# Mutating a nanobody against an Alicyclobacillus cupin domain-containing protein

The target is a cupin domain-containing protein from Alicyclobacillus.

Target sequence: MEVQRDTPERHHAKHTHPTHEILLIVSGSITFHLGEDDYVCTSGDRLYLLVNTLHASIAGEKGCLYVISIK

Starting nanobody, numbered sequentially along the chain like the target: QVQLVESGGGLVQAGGSLRLSCAASGSISSIVLMGWYRQAPGKQRDFLAVIFDNGDTDYADSVKGRFTISRDNAKNTAYLQMNSLKVEDTAVYYCAALLLDPLGQLYWGQGTQVTVSS

All structures and binding outcomes here are computed predictions, with no affinity measurements behind them.

## Leucine in place of Val50, tryptophan in place of Leu103

The nanobody's Val50, in CDR2, rests against target Val26, while Leu103, in CDR3, only grazes target Ile22, Arg46 and Lys71. Enlarging both is expected to hurt binding, so the starting design remains the parent. No reliable pose emerges, and the two mutations' effects cannot be separated.

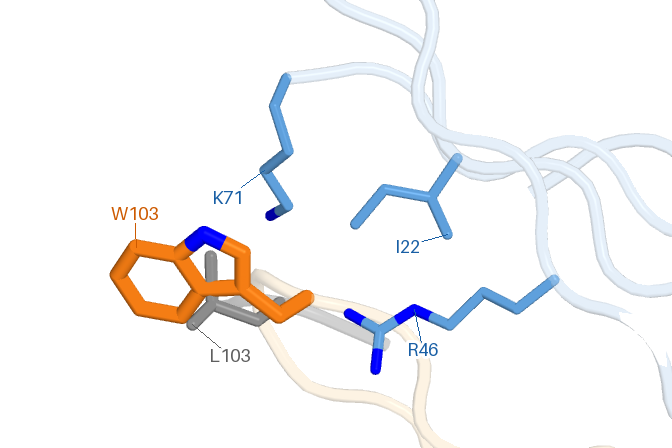
Tryptophan (orange, new) in place of Leu103 (gray, old), with target Ile22, Arg46 and Lys71 in blue. Here and below, any dashes link polar atoms that lie close in one sampled model; the text goes by what most predictions agree on, which may be fewer bonds.

## Phenylalanine in place of Val32, tryptophan in place of Phe52

In the parent, Val32 of CDR1 touches target Met1, and Phe52 of CDR2 touches target Val3. Together the mutations are expected to help, and this variant becomes the parent.

Both positions keep their partners, while Phe32 adds target Val3 and Val67, and Trp52 adds target Leu65 and Val67. The larger aromatic side chains probably bury more of this hydrophobic strand surface, though neither can take the credit from this comparison alone.

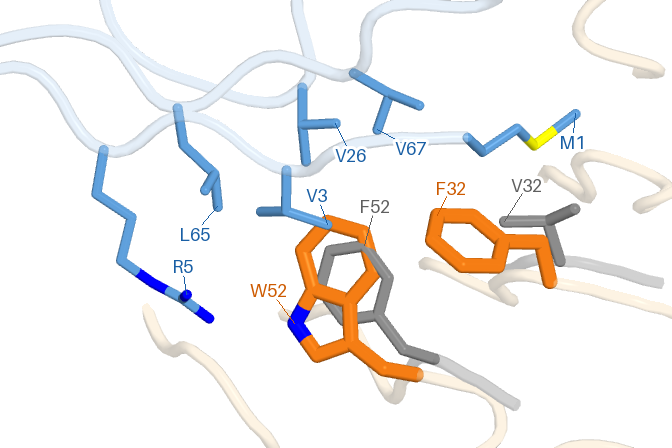
Phenylalanine in place of Val32 and tryptophan in place of Phe52, with target residues including Met1, Val3, Leu65 and Val67.

## Leucine in place of Asp58, isoleucine in place of Leu103

Asp58, in CDR2, forms a salt bridge with target Arg5 and lies against target Leu65; the binder's Leu103 makes only glancing contact. This pair is expected to hurt badly, and the variant cannot be placed with confidence. Leucine cannot form the salt bridge, a plausible cause, but the isoleucine may contribute.

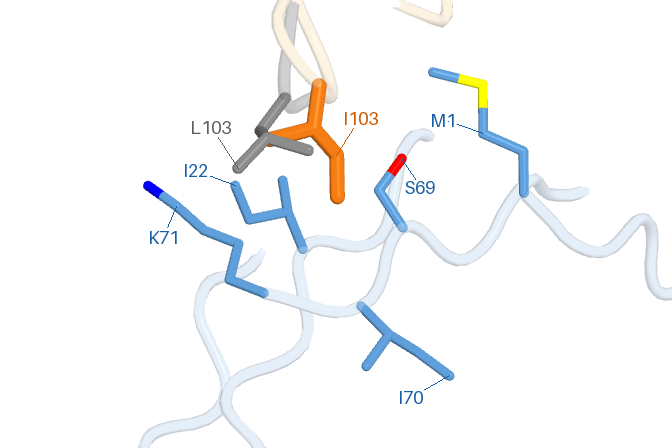
Isoleucine in place of Leu103, overlaid on the parent's pose, with target Met1, Ile22, Ser69, Ile70 and Lys71.

## Methionine in place of Phe32

The parent's Phe32 covers target Met1, Val3 and Val67. Methionine here is expected to hurt. It still meets target Met1 and Val67 but misses Val3. In CDR3, Leu100 loses its packing against target Met1, and Gly104 its backbone hydrogen bond to target Arg46. A slender, flexible chain seems to fill this site less well than a ring.

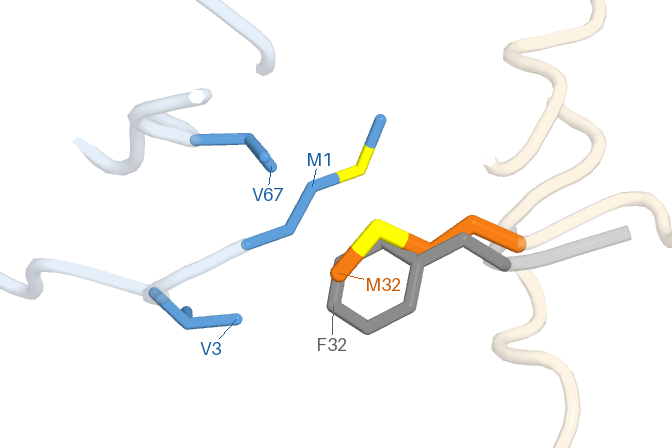
Methionine in place of Phe32, beside target Met1, Val3 and Val67.

## Leucine in place of Phe32

Here a branched aliphatic side chain replaces the ring lying over target Met1, Val3 and Val67. The change is expected to hurt greatly. There is no dependable pose to inspect, but the result suggests that hydrophobicity alone is insufficient and that reach or flatness matters.

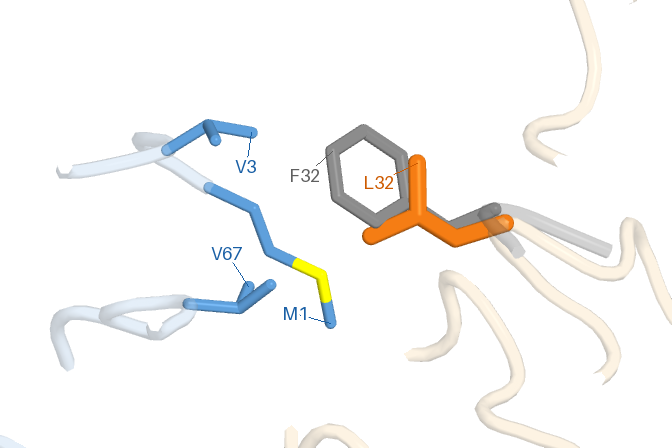
Leucine in place of Phe32, with target Met1, Val3 and Val67.

## Alanine in place of Phe32, methionine in place of Leu99

This variant changes the same ring along with CDR3's Leu99, which just brushes target Met1. The combination is expected to hurt severely, and its binding geometry is uncertain. Losing the ring is the likelier cause, given the single mutations at position 32, although the methionine is not tested separately.

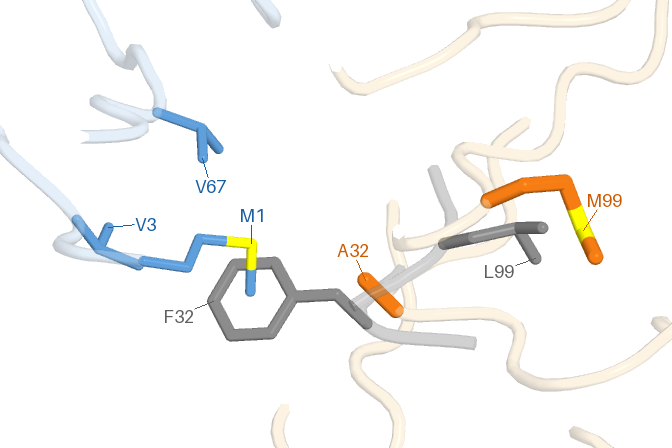
Alanine in place of Phe32 and methionine in place of Leu99, with target Met1, Val3 and Val67.

## Serine in place of Gly104

Gly104, in CDR3, makes a backbone hydrogen bond to target Arg46. Serine is expected to help and is carried forward.

Ser104 keeps that bond, packs against target Ile22 and hydrogen-bonds to target Ser69 and Lys71. Its neighbor Leu103 also gains a backbone hydrogen bond to target Arg46. A small hydroxyl-bearing side chain appears to suit this more polar area, reaching partners that glycine cannot.

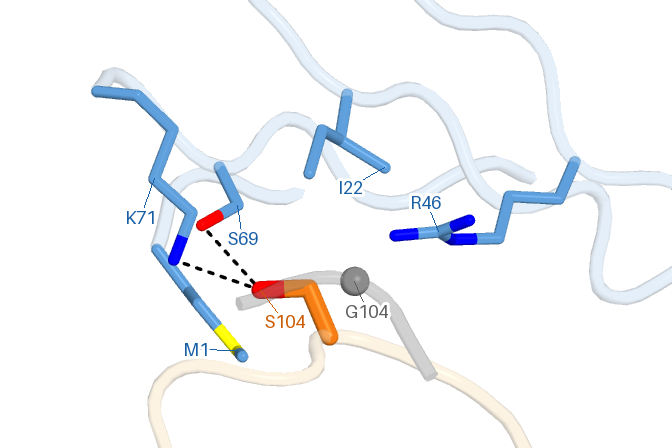
Serine in place of Gly104, among target Met1, Ile22, Arg46, Ser69 and Lys71.

## Valine in place of Leu106

Leu106 of CDR3 sits against target Leu24. Shortening it is expected to make little difference, and the parent keeps leucine.

Val106 touches target Leu24 and Arg46. In the nanobody framework, Arg45 and Trp108 gain contact with target Gly44, and Arg45 forms a salt bridge with target Asp45. Meanwhile, the binder's Ser104 loses its packing against target Ile22. Added contacts evidently need not improve predicted binding.

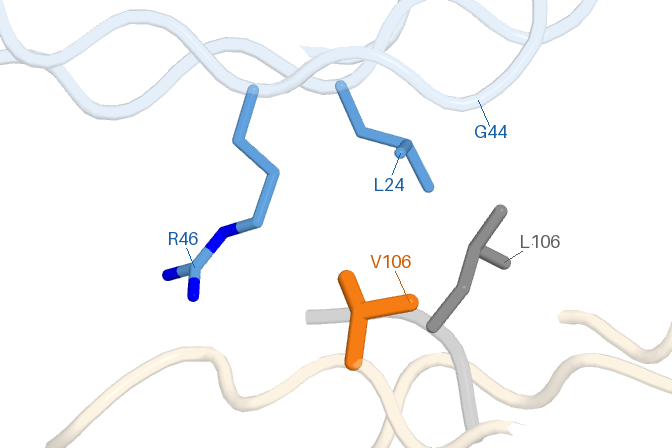
Valine in place of Leu106, with target Leu24, Gly44 and Arg46.

## Aspartate in place of Leu103

The parent's Leu103 engages target Arg46 through a backbone hydrogen bond. An acidic residue here is expected to help, making this variant the new parent.

Asp103 gives up that bond and only skims target Lys71. Elsewhere, binder Leu33 gains contact with target Leu24, and binder Asp101 packs against target Met1 and hydrogen-bonds to its backbone. In exchange, binder Leu100 loosens from target Met1, and binder Ser104 from target Ile22 and Ser69. The benefit may come from a resettled loop or from negative charge near the lysine; the direct contacts do not explain it.

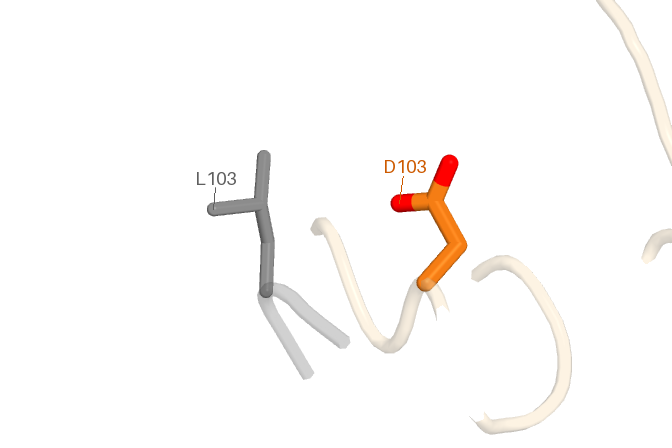
Aspartate in place of Leu103, with the earlier binder laid onto the new pose and no target residue close enough to draw.

## Tyrosine in place of Asp103

The binder's Asp103 has only its faint contact with target Lys71. Exchanging it for tyrosine is expected to hurt.

Tyr103 restores the backbone bond to target Arg46, and binder Leu100 and Ser104 regain target Met1 and Ser69, respectively. However, the contacts recently gained by binder Leu33 and Asp101 disappear. This resembles the arrangement with leucine, suggesting that position 103 acts through how the surrounding residues sit.

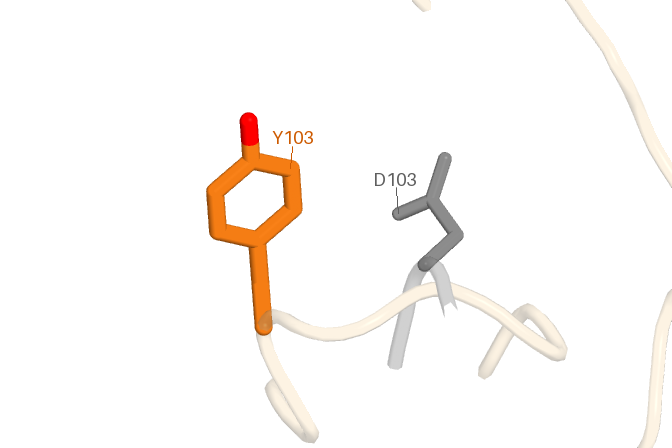
Tyrosine in place of Asp103, with the parent laid onto the variant's pose and no target residue near enough to show.

## Tyrosine in place of Leu100

Leu100, in CDR3, now scarcely reaches target Met1. This mutation is expected to hurt. Tyr100 engages that methionine no better, while binder Leu33, Tyr37 and Asp101 lose interactions with target Leu24, Ser43 and the Met1 backbone, respectively. Binder Asp103 and Ser104 gain contacts, but these apparently do not compensate.

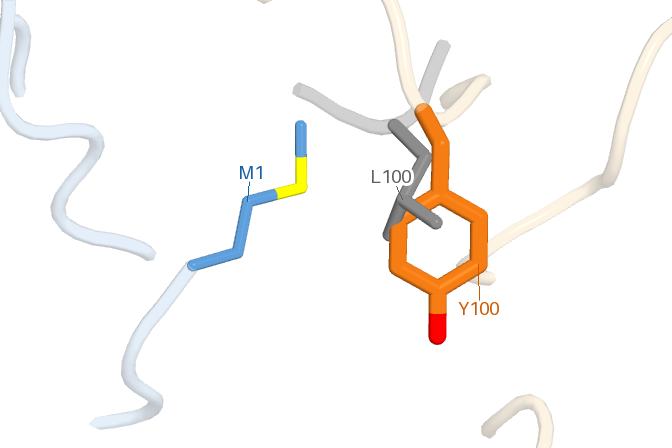
Tyrosine in place of Leu100, near target Met1.

## Leucine in place of Val50, threonine in place of Ser104

The parent's Val50 touches target Val26, and its Ser104 hydrogen-bonds to target Arg46 and Lys71. Changing both is expected to hurt substantially.

Leu50 still meets target Val26, but framework Phe47 no longer does. Thr104 keeps the bond to target Arg46 and trades Lys71 for Ile22 and Ser69. Binder Leu33 also loses its packing, and Asp101 its hydrogen bond. Extra bulk at either site may displace neighbors; which mutation matters more is unresolved.

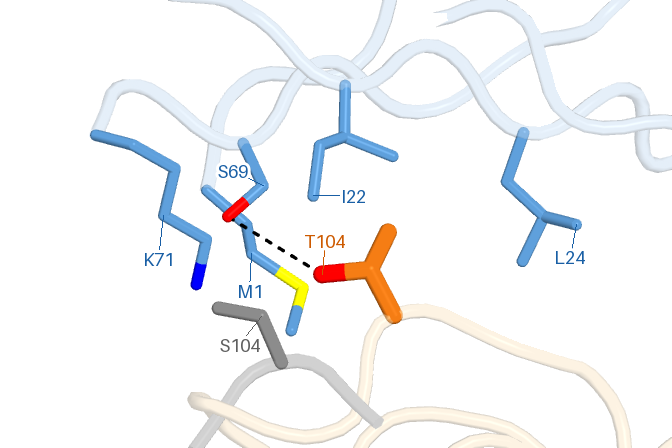
Threonine in place of Ser104, with target Met1, Ile22, Leu24, Ser69 and Lys71.

## Histidine in place of Asp58, isoleucine in place of Leu100

Binder Asp58 pairs with target Arg5 and touches target Leu65, whereas binder Leu100 lies at the fringe of target Met1. These mutations are expected to hurt sharply, and no trustworthy complex results. Histidine lacks the negative charge that complements arginine, which may explain the loss, though the isoleucine remains a possible cause.

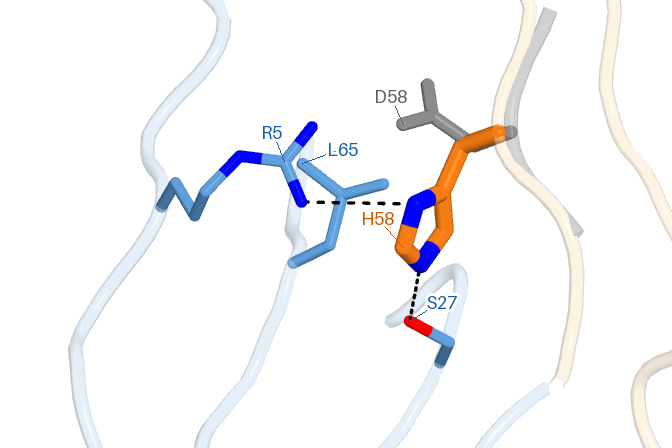
Histidine in place of Asp58, with target Arg5, Ser27 and Leu65.

## Threonine in place of Phe32

The parent's Phe32 still spans target Met1, Val3 and Val67. Threonine is expected to hurt a great deal. It retains only a trace of contact with target Met1, and binder Leu33 and Asp101 lose their contacts, despite gains further along CDR3. A short, polar side chain probably leaves the hydrophobic patch poorly covered.

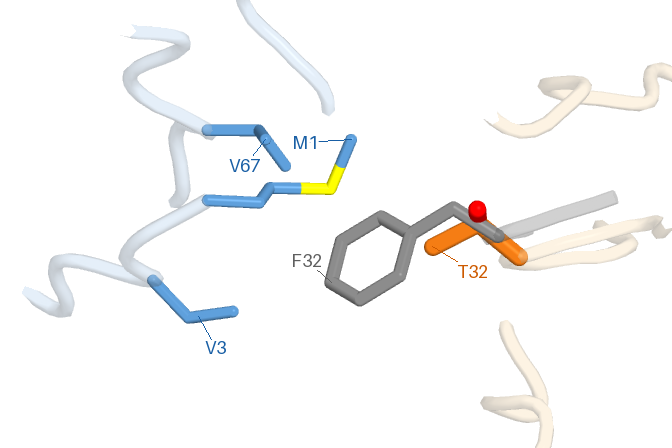
Threonine in place of Phe32, shown with target Met1, Val3 and Val67.

## Alanine in place of Asp58

This variant changes only the binder's Asp58, the partner of target Arg5 and Leu65. On its own, the mutation is expected to hurt badly, leaving no credible pose. Alanine removes the carboxylate without adding bulk, supporting the inference that the salt bridge also matters in the earlier paired mutations at this position.

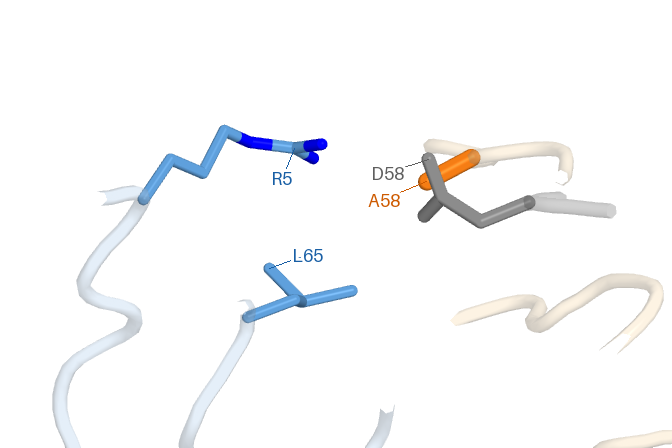
Alanine in place of Asp58, with target Arg5 and Leu65.

## Tyrosine in place of Val50

Binder Val50 shares target Val26 with framework residues Tyr37 and Phe47. Introducing a ring here is expected to hurt severely. The pose is too uncertain to yield contacts, but crowding is a reasonable guess and would also fit both variants containing Leu50.

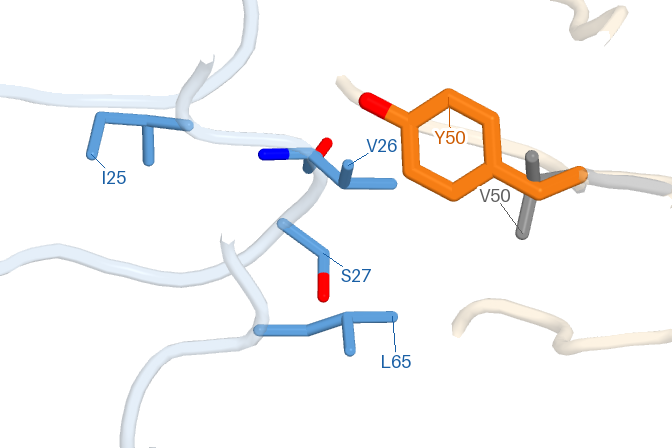
Tyrosine in place of Val50, overlaid on the parent's pose, with target Ile25, Val26, Ser27 and Leu65.

## Phenylalanine in place of Trp52

The binder's Trp52 lies across target Val3, Leu65 and Val67. Returning to the starting residue is expected to hurt. Of those partners Phe52 reaches only Val3, although binder Leu100 regains target Met1. This isolates a contribution from tryptophan, whose broader ring system probably helps by bridging the strands.

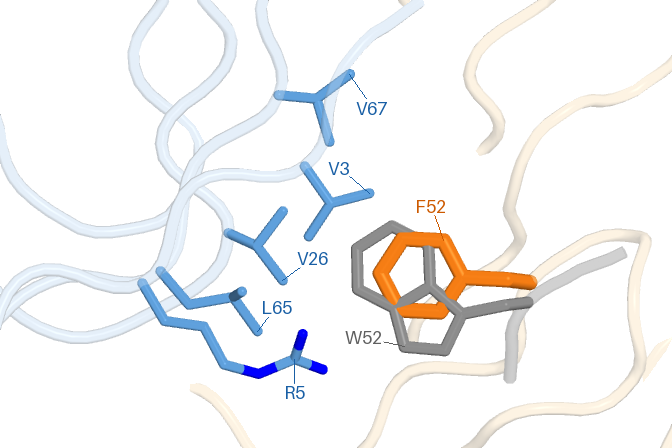
Phenylalanine in place of Trp52, with target Val3, Arg5, Val26, Leu65 and Val67.

## Isoleucine in place of Leu33, asparagine in place of Leu99

Leu33, in CDR1, leans on target Leu24, and Leu99, in CDR3, lightly meets target Met1. The pair is expected to hurt greatly, so the parent stands. With no reliable pose, contacts offer no explanation; altered branching at 33 or new polarity at 99 could be responsible.

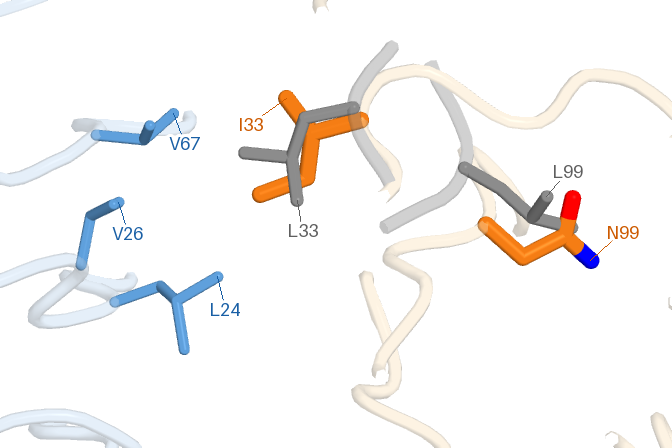
Isoleucine in place of Leu33 and asparagine in place of Leu99, with target Leu24, Val26 and Val67.

## The resulting design and what the target favors

The best design carries phenylalanine in place of Val32, tryptophan in place of Phe52, aspartate in place of Leu103 and serine in place of Gly104. It is predicted to bind far better than the start, with a confidently modelled interface.

Final sequence: QVQLVESGGGLVQAGGSLRLSCAASGSISSIFLMGWYRQAPGKQRDFLAVIWDNGDTDYADSVKGRFTISRDNAKNTAYLQMNSLKVEDTAVYYCAALLLDPDSQLYWGQGTQVTVSS

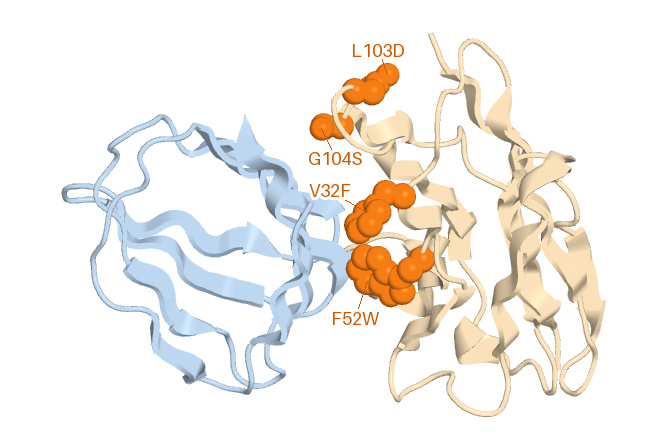
The whole final complex, with the target pale blue, the binder pale orange and side chains that differ from the start as orange spheres.

The predictions favor broad aromatic side chains, Phe32 and Trp52, over the target's hydrophobic patch of Met1, Val3, Leu65 and Val67. Beside them, they favor an acidic Asp58 facing target Arg5 and a compact Val50 against target Val26. The binder's Leu33, Leu98 and Leu106 gather around target Leu24, while framework Tyr37, Arg45, Phe47 and Trp108 extend the interface around target Val26 and Gly44.

In CDR3, the predictions favor small polar residues near target Lys71. Ser104 hydrogen-bonds to it, and Asp103 may act indirectly. In the final model, binder Asp101 forms a salt bridge with that lysine and Pro102 a backbone hydrogen bond.

The predictions argue against giving up the ring at binder position 32, shrinking it at 52, removing the charge at 58, or placing tyrosine at 50, 100 or 103. Aromatic bulk appears useful where there is hydrophobic target surface to cover and room to cover it.